User: The target is the DUF2158 domain-containing protein from Burkholderiales.

Target sequence: MAIKLAVGDVVELKSGGPLLTVVKDRVEQGSKFVQVAWFDGAAVLKQEVLPKDSLQVKGVKPSPEGAAVPTAE

Starting nanobody, numbered sequentially like the target: QVQLQESGGGLVQAGGSLRLSCAVSGSGFSILEMGWYRQAPGKQREFVASIYSNGLTRYRDSVKGRFTISRDNAKNTVYLQMNSLKPEDTAVYYCNALALDFDLGDLVPAYWGQGTQVTVSS

Predicted starting complex, target first:
Amino acid sequence: MAIKLAVGDVVELKSGGPLLTVVKDRVEQGSKFVQVAWFDGAAVLKQEVLPKDSLQVKGVKPSPEGAAVPTAE
Amino acid sequence: QVQLQESGGGLVQAGGSLRLSCAVSGSGFSILEMGWYRQAPGKQREFVASIYSNGLTRYRDSVKGRFTISRDNAKNTVYLQMNSLKPEDTAVYYCNALALDFDLGDLVPAYWGQGTQVTVSS
Repeated sequence: MAIKLAVGDVVELKSGGPLLTVVKDRVEQGSKFVQVAWFDGAAVLKQEVLPKDSLQVKGVKPSPEGAAVPTAE
Repeated sequence: QVQLQESGGGLVQAGGSLRLSCAVSGSGFSILEMGWYRQAPGKQREFVASIYSNGLTRYRDSVKGRFTISRDNAKNTVYLQMNSLKPEDTAVYYCNALALDFDLGDLVPAYWGQGTQVTVSS
């Protein structure tokens, strides 16, 4: 099942590694990829295009409407 | 455009504390991540701490438990509380931000402050 990602989401590779910030959804590539950015330990900004399925979300965004009720709002 | 203004550096004795501040101003952007890096003379710039728009924080292992990064969303200001300072913490501390601006290219720019000197005497 494809993971849903939005600009600003914090993710990591499922294999581990640094925290990555989603900066662009690569819609032109069938929405299977995102562009991420991060700073390495030496303050160098890195950006890469990665498959969504290689990533897992870190941190919590509020549920759109459904956290306290069965139906999404 | 993003403007970063740092403050709070200075000279302090070992064991002391300082709080650094980094205020973000300007328009036409969304801040995705803010953080602190430091560079001692003759050394590579190194990661200290960061805070993400979703509230997650990260720390360099050598500062965990001594430094705390926090954010005041109403003021667009990030703080670095530095406790139990050691001479090896002496460095220029740089605030940075990863921000989404209206540029439609494939790269998202990063912004840096001018740096503030922290000197810890033994």

Advisor: All structures and binding effects here come from computation, not measurement.

User: What does L to K at position 100 of the binder do?

Advisor: It is predicted to diminish binding greatly. L100, in CDR3, only grazes the target's V7 and V23, yet the lysine variant has no reliable pose. A charge may be unwelcome beside those nonpolar residues. The starting design remains the parent, the best so far.

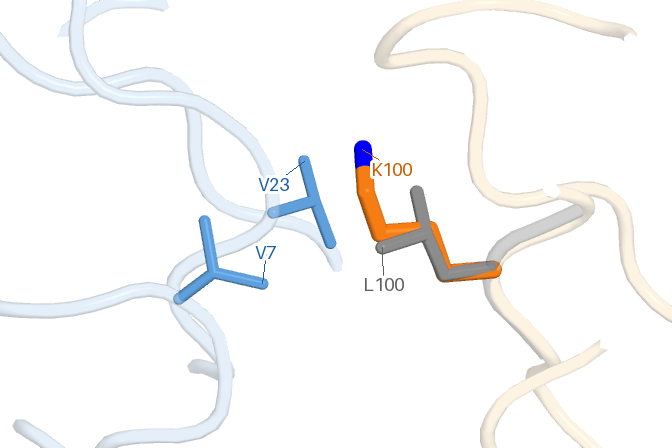
L to K at position 100, overlaid on the parent's pose, with the old side chain gray, the new one orange and the target's V7 and V23 blue. These views use one predicted model apiece and draw its polar contacts as dashes; the text counts only contacts that most of the models share.

User: What about L to H at position 56, L to I at position 107 and V to I at position 108 together?

Advisor: Predicted binding is weaker, so the parent stays. L56, in CDR2, rests against the target's V10, L19 and K58, while in CDR3 L107 meets target Q47 and V108 brushes target L45. The variant cannot be placed with confidence, and no single substitution can be blamed.

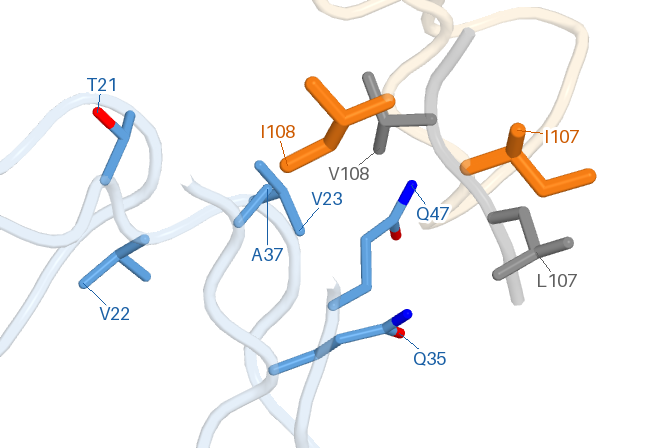
L to I at position 107 and V to I at position 108, overlaid on the parent's pose near target V23, Q35 and Q47.

User: And L to F at position 56 alone?

Advisor: This variant is predicted to bind worse and is dropped. Its pose is uncertain. Phenylalanine is still hydrophobic, so the space by the target's V10, L19 and K58 may suit leucine's shape better than a ring.

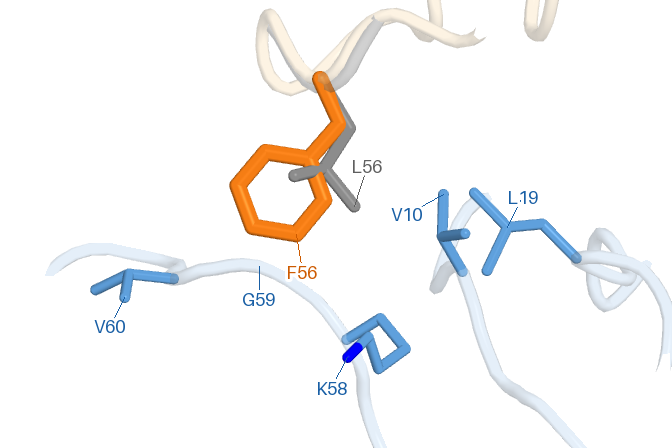
L to F at position 56, overlaid on the parent's pose near target V10, L19 and K58.

User: What happens with D to I at position 106?

Advisor: Predicted binding is about the same, and the parent stays. D106, in CDR3, forms a salt bridge with the target's K24, whereas isoleucine makes no lasting contact. That bridge seems to contribute little.

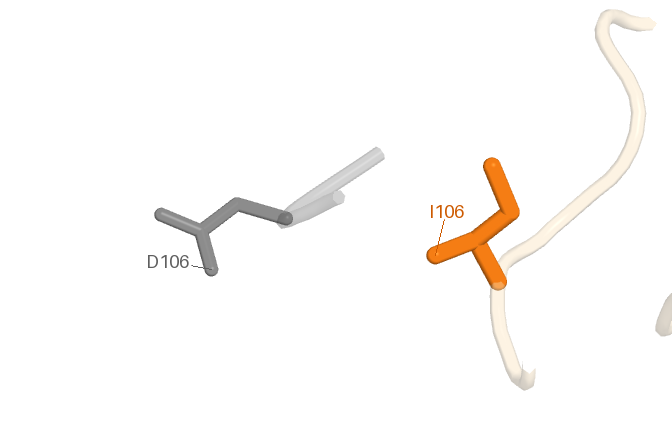
D to I at position 106, with the parent overlaid on the new pose and no target residue close enough to draw.

User: How does A to E at position 97 fare?

Advisor: Predicted binding is far weaker, so it is discarded. A97, in CDR3, has only marginal contact with the target's F39, and the glutamate variant has no dependable pose. A larger, charged side chain might disturb the loop's base.

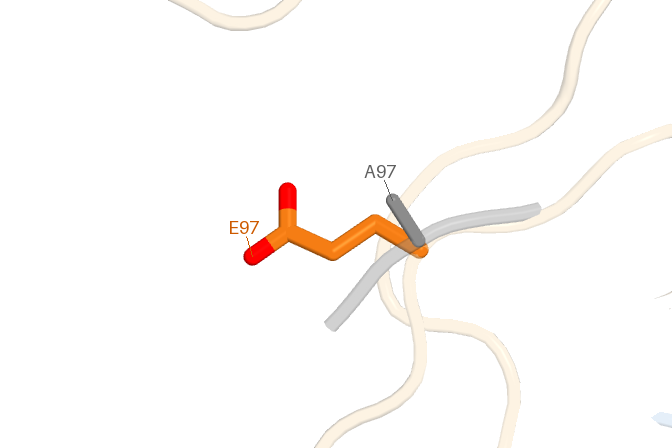
A to E at position 97, overlaid on the parent's pose, with no target residue close enough to draw.

User: What about E to L at position 33?

Advisor: It is predicted to boost binding, and this variant becomes the parent. E33, in CDR1, hardly reaches the target's T21 and F39, while leucine packs against F39. A nonpolar side chain probably suits that ring better than a carboxylate. Binder A110 also gains contact with target L45, though binder R45 loses target A43.

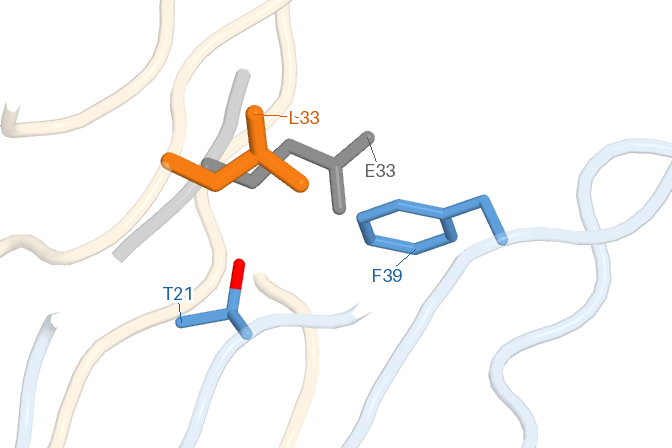
E to L at position 33, with target T21 and F39.

User: Suppose we combine F to Y at position 29, L to I at position 32 and N to H at position 54?

Advisor: The combination is predicted to bind worse and is not kept. Position 29, in CDR1, has no steady contact either way. Nearby, I32 keeps target T21 but trades V7 for V23. In CDR2, H54 keeps target V10 and meets G59, but lacks asparagine's hydrogen bond to the K58 backbone. The pose shifts, and binder L56 and L98 lose contacts, so the cause is hard to assign.

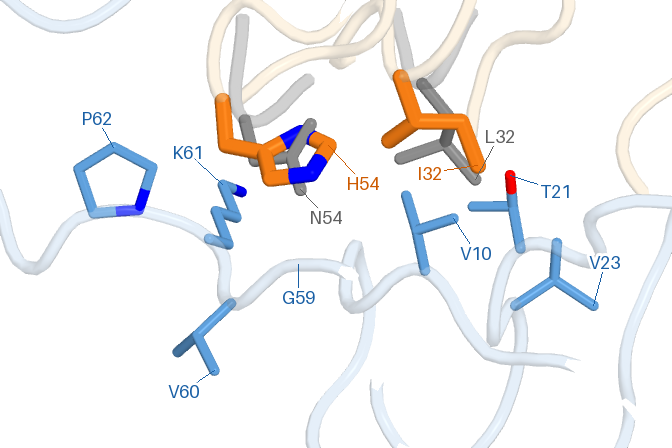
N to H at position 54 and L to I at position 32, with target V10, T21, V23 and G59.

User: And T to I at position 57?

Advisor: Predicted binding is essentially unchanged, so the parent stands. Neither side chain at this CDR2 position consistently touches the target.

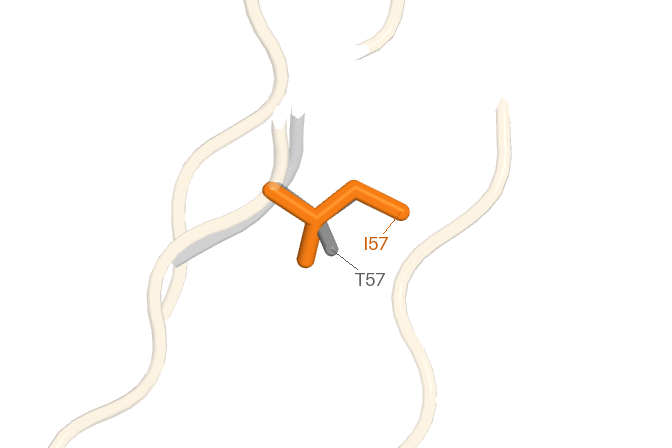
T to I at position 57, with no target residue close enough to draw.

User: What does L to R at position 32 do?

Advisor: It is predicted to bind about as well as the parent, which stays. Leucine contacts the target's V7 and T21, and arginine contacts G8 and T21, while binder L100 gains target V23. Arginine's long aliphatic stem may stand in for leucine.

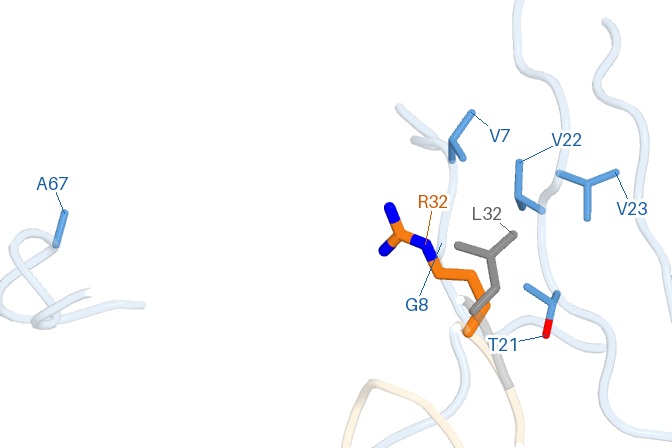
L to R at position 32, with target V7, G8 and T21.

User: What about A to I at position 110?

Advisor: That is predicted to diminish binding, and alanine is retained. Both side chains at this CDR3 position lie against the target's F39 and L45, but binder L98 loses target T21. The extra bulk may nudge the loop without adding partners.

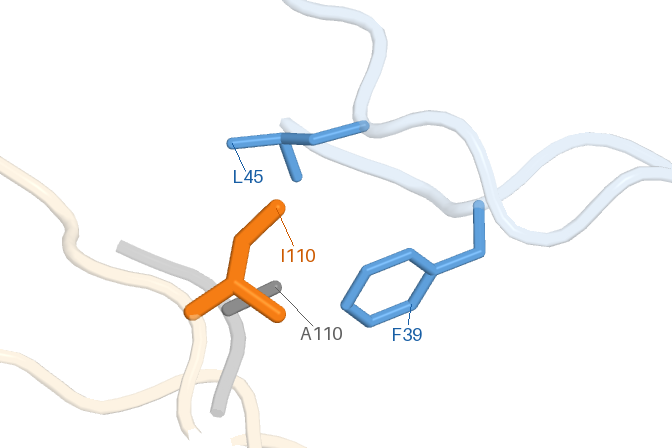
A to I at position 110, with target F39 and L45.

User: How about S to R at position 30, L to E at position 107 and V to P at position 108?

Advisor: Predicted binding is stronger, and all three pass into the new parent. In CDR1, R30 hydrogen bonds to the backbone of target V7, where serine has no steady contact. Position 107 makes no lasting contact before or after, and P108 grazes target Q47 as well as L45. The pose shifts, and binder N54 gains target P62. The new hydrogen bond may help, but the substitutions' effects cannot be separated.

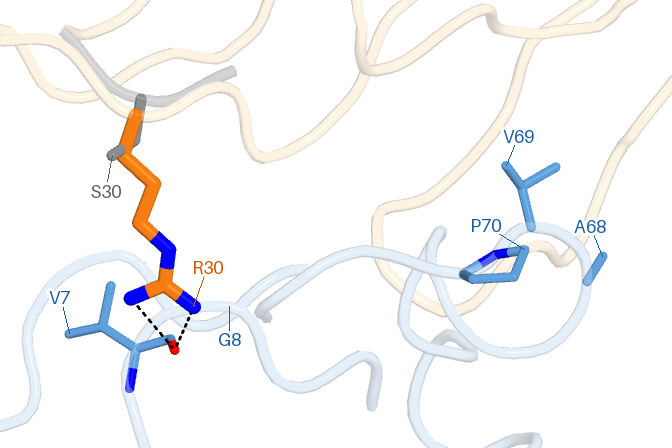
S to R at position 30, with target V7, G8 and V69.

User: What happens with L to F at position 98?

Advisor: The variant is predicted to bind much worse and is dropped. L98, in CDR3, sits on the target's T21, V23 and A37. Phenylalanine loses T21 but reaches F39 and L45, and binder L100 gains target V7. Those gains leave the decline unexplained, though the ring may be too bulky here.

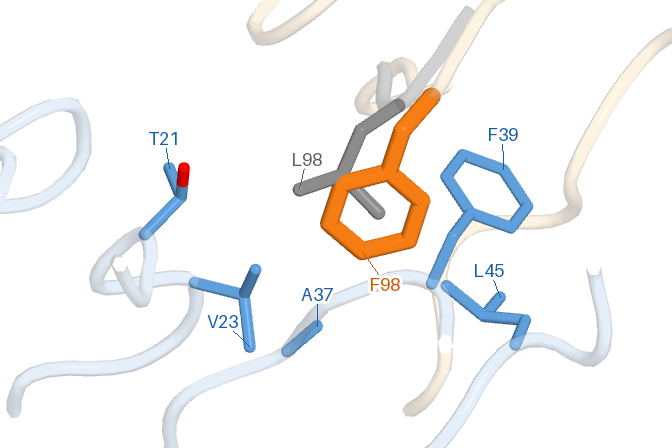
L to F at position 98, with target T21, V23, A37, F39 and L45.

User: And Y to K at position 52?

Advisor: It is predicted to diminish binding sharply, so the parent stays. Y52, in CDR2, covers the target's V10 and L19, and no trustworthy pose emerges with lysine. A flexible, charged chain is probably a poor cover for that hydrophobic patch.

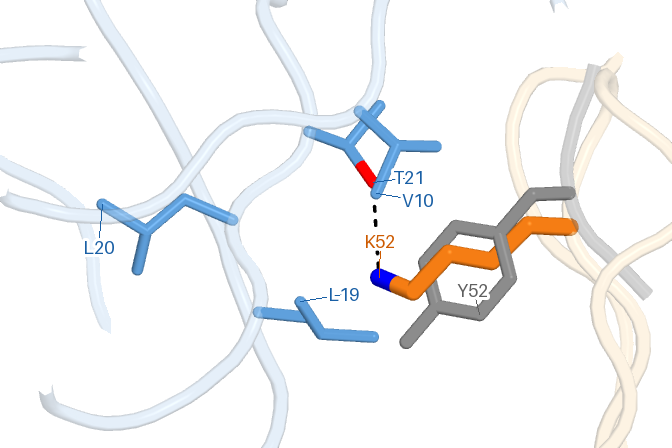
Y to K at position 52, with target V10 and L19.

User: What about N to Y at position 54?

Advisor: Predicted binding is much weaker, and asparagine stays. N54 touches the target's V10 and P62 and hydrogen bonds to the backbone of K58 and V60. The tyrosine variant's pose is uncertain. A large ring probably cannot reproduce the small amide's close polar fit.

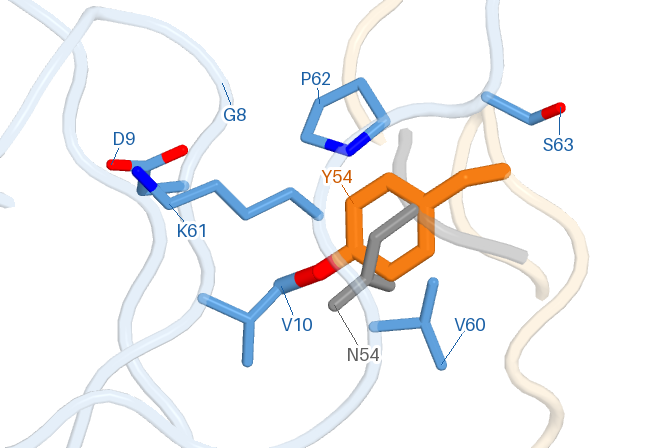
N to Y at position 54, with target V10, V60 and P62.

User: How does P to G at position 108 fare?

Advisor: It is predicted to bind far worse and is discarded. P108 only brushes the target's L45 and Q47, so contacts explain little, yet the glycine variant has no reliable pose. Glycine may loosen a loop that proline or valine restrains.

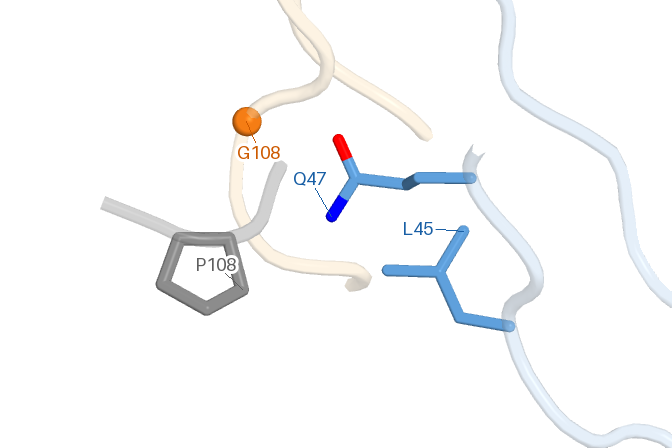
P to G at position 108, overlaid on the parent's pose near target L45 and Q47.

User: What about P to Y at position 109?

Advisor: This is predicted to boost binding, making it the new parent. P109, in CDR3, presses against the target's L45, which tyrosine only skims. However, the pose shifts: binder L98 gains target L45 and binder E107 forms a salt bridge with target K24, while binder N54 loses target P62. The benefit seems indirect, perhaps from a resettled loop.

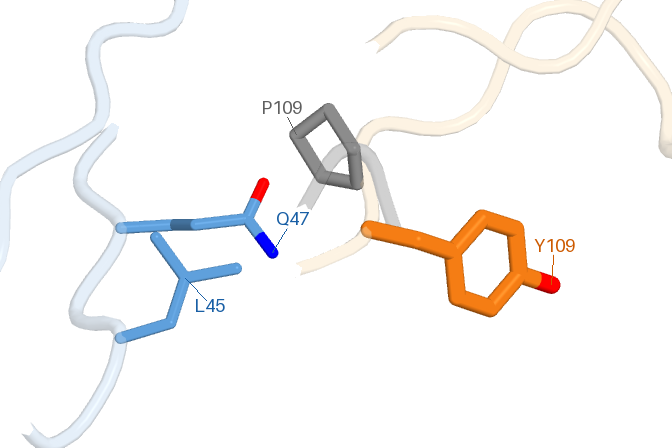
P to Y at position 109, with target L45 and Q47.

User: And Y to E at position 59?

Advisor: Predicted binding stays about level, and the parent is kept. This CDR2 position makes no steady target contact with either residue.

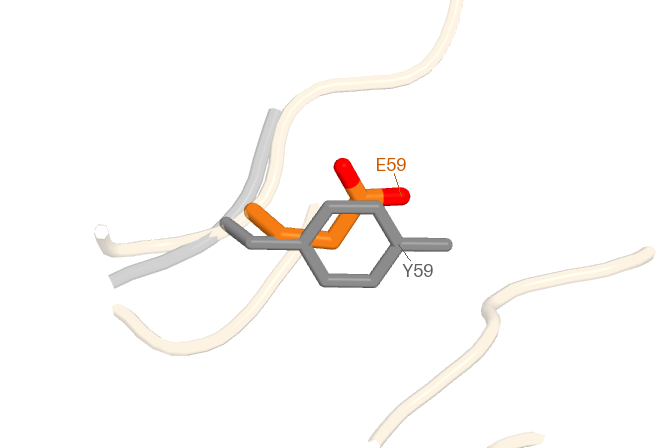
Y to E at position 59, with no target residue close enough to draw.

User: Which design is best overall?

Advisor: The one carrying R30, L33, E107, P108 and Y109. It is predicted to bind far better than the starting design, with a confidently modelled interface.

Final sequence: QVQLQESGGGLVQAGGSLRLSCAVSGSGFRILLMGWYRQAPGKQREFVASIYSNGLTRYRDSVKGRFTISRDNAKNTVYLQMNSLKPEDTAVYYCNALALDFDLGDEPYAYWGQGTQVTVSS

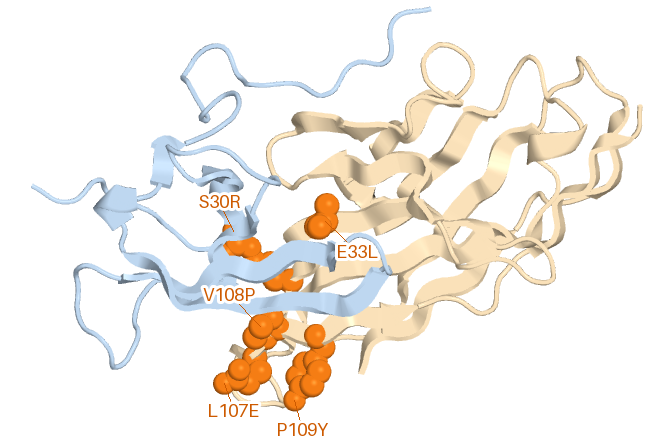
The final complex, with the target pale blue, the binder pale orange and side chains that differ from the start as orange spheres.

User: What does this target want from a binder?

Advisor: The predictions favor well-fitted nonpolar side chains on its strands. Binder L33, L98 and A110 surround target F39, with L98 also covering T21, A37 and L45. Leucine is preferred to glutamate at 33 and to phenylalanine at 98, and alanine to isoleucine at 110. In CDR2, the predictions favor aromatic Y52 over target V10 and L19, the small amide of N54 at the target's K58 backbone, and leucine at 56.

Binder R30 reaches the target's V7 backbone and binder E107 pairs with target K24, though neither is tested alone. Proline at 108 and tyrosine at 109 probably help shape CDR3. Binder positions 32, 57, 59 and 106 tolerate the single substitutions tried. The predictions disfavor lysine at 52 or 100, glutamate at 97, large rings at 54, 56 or 98, and glycine at 108.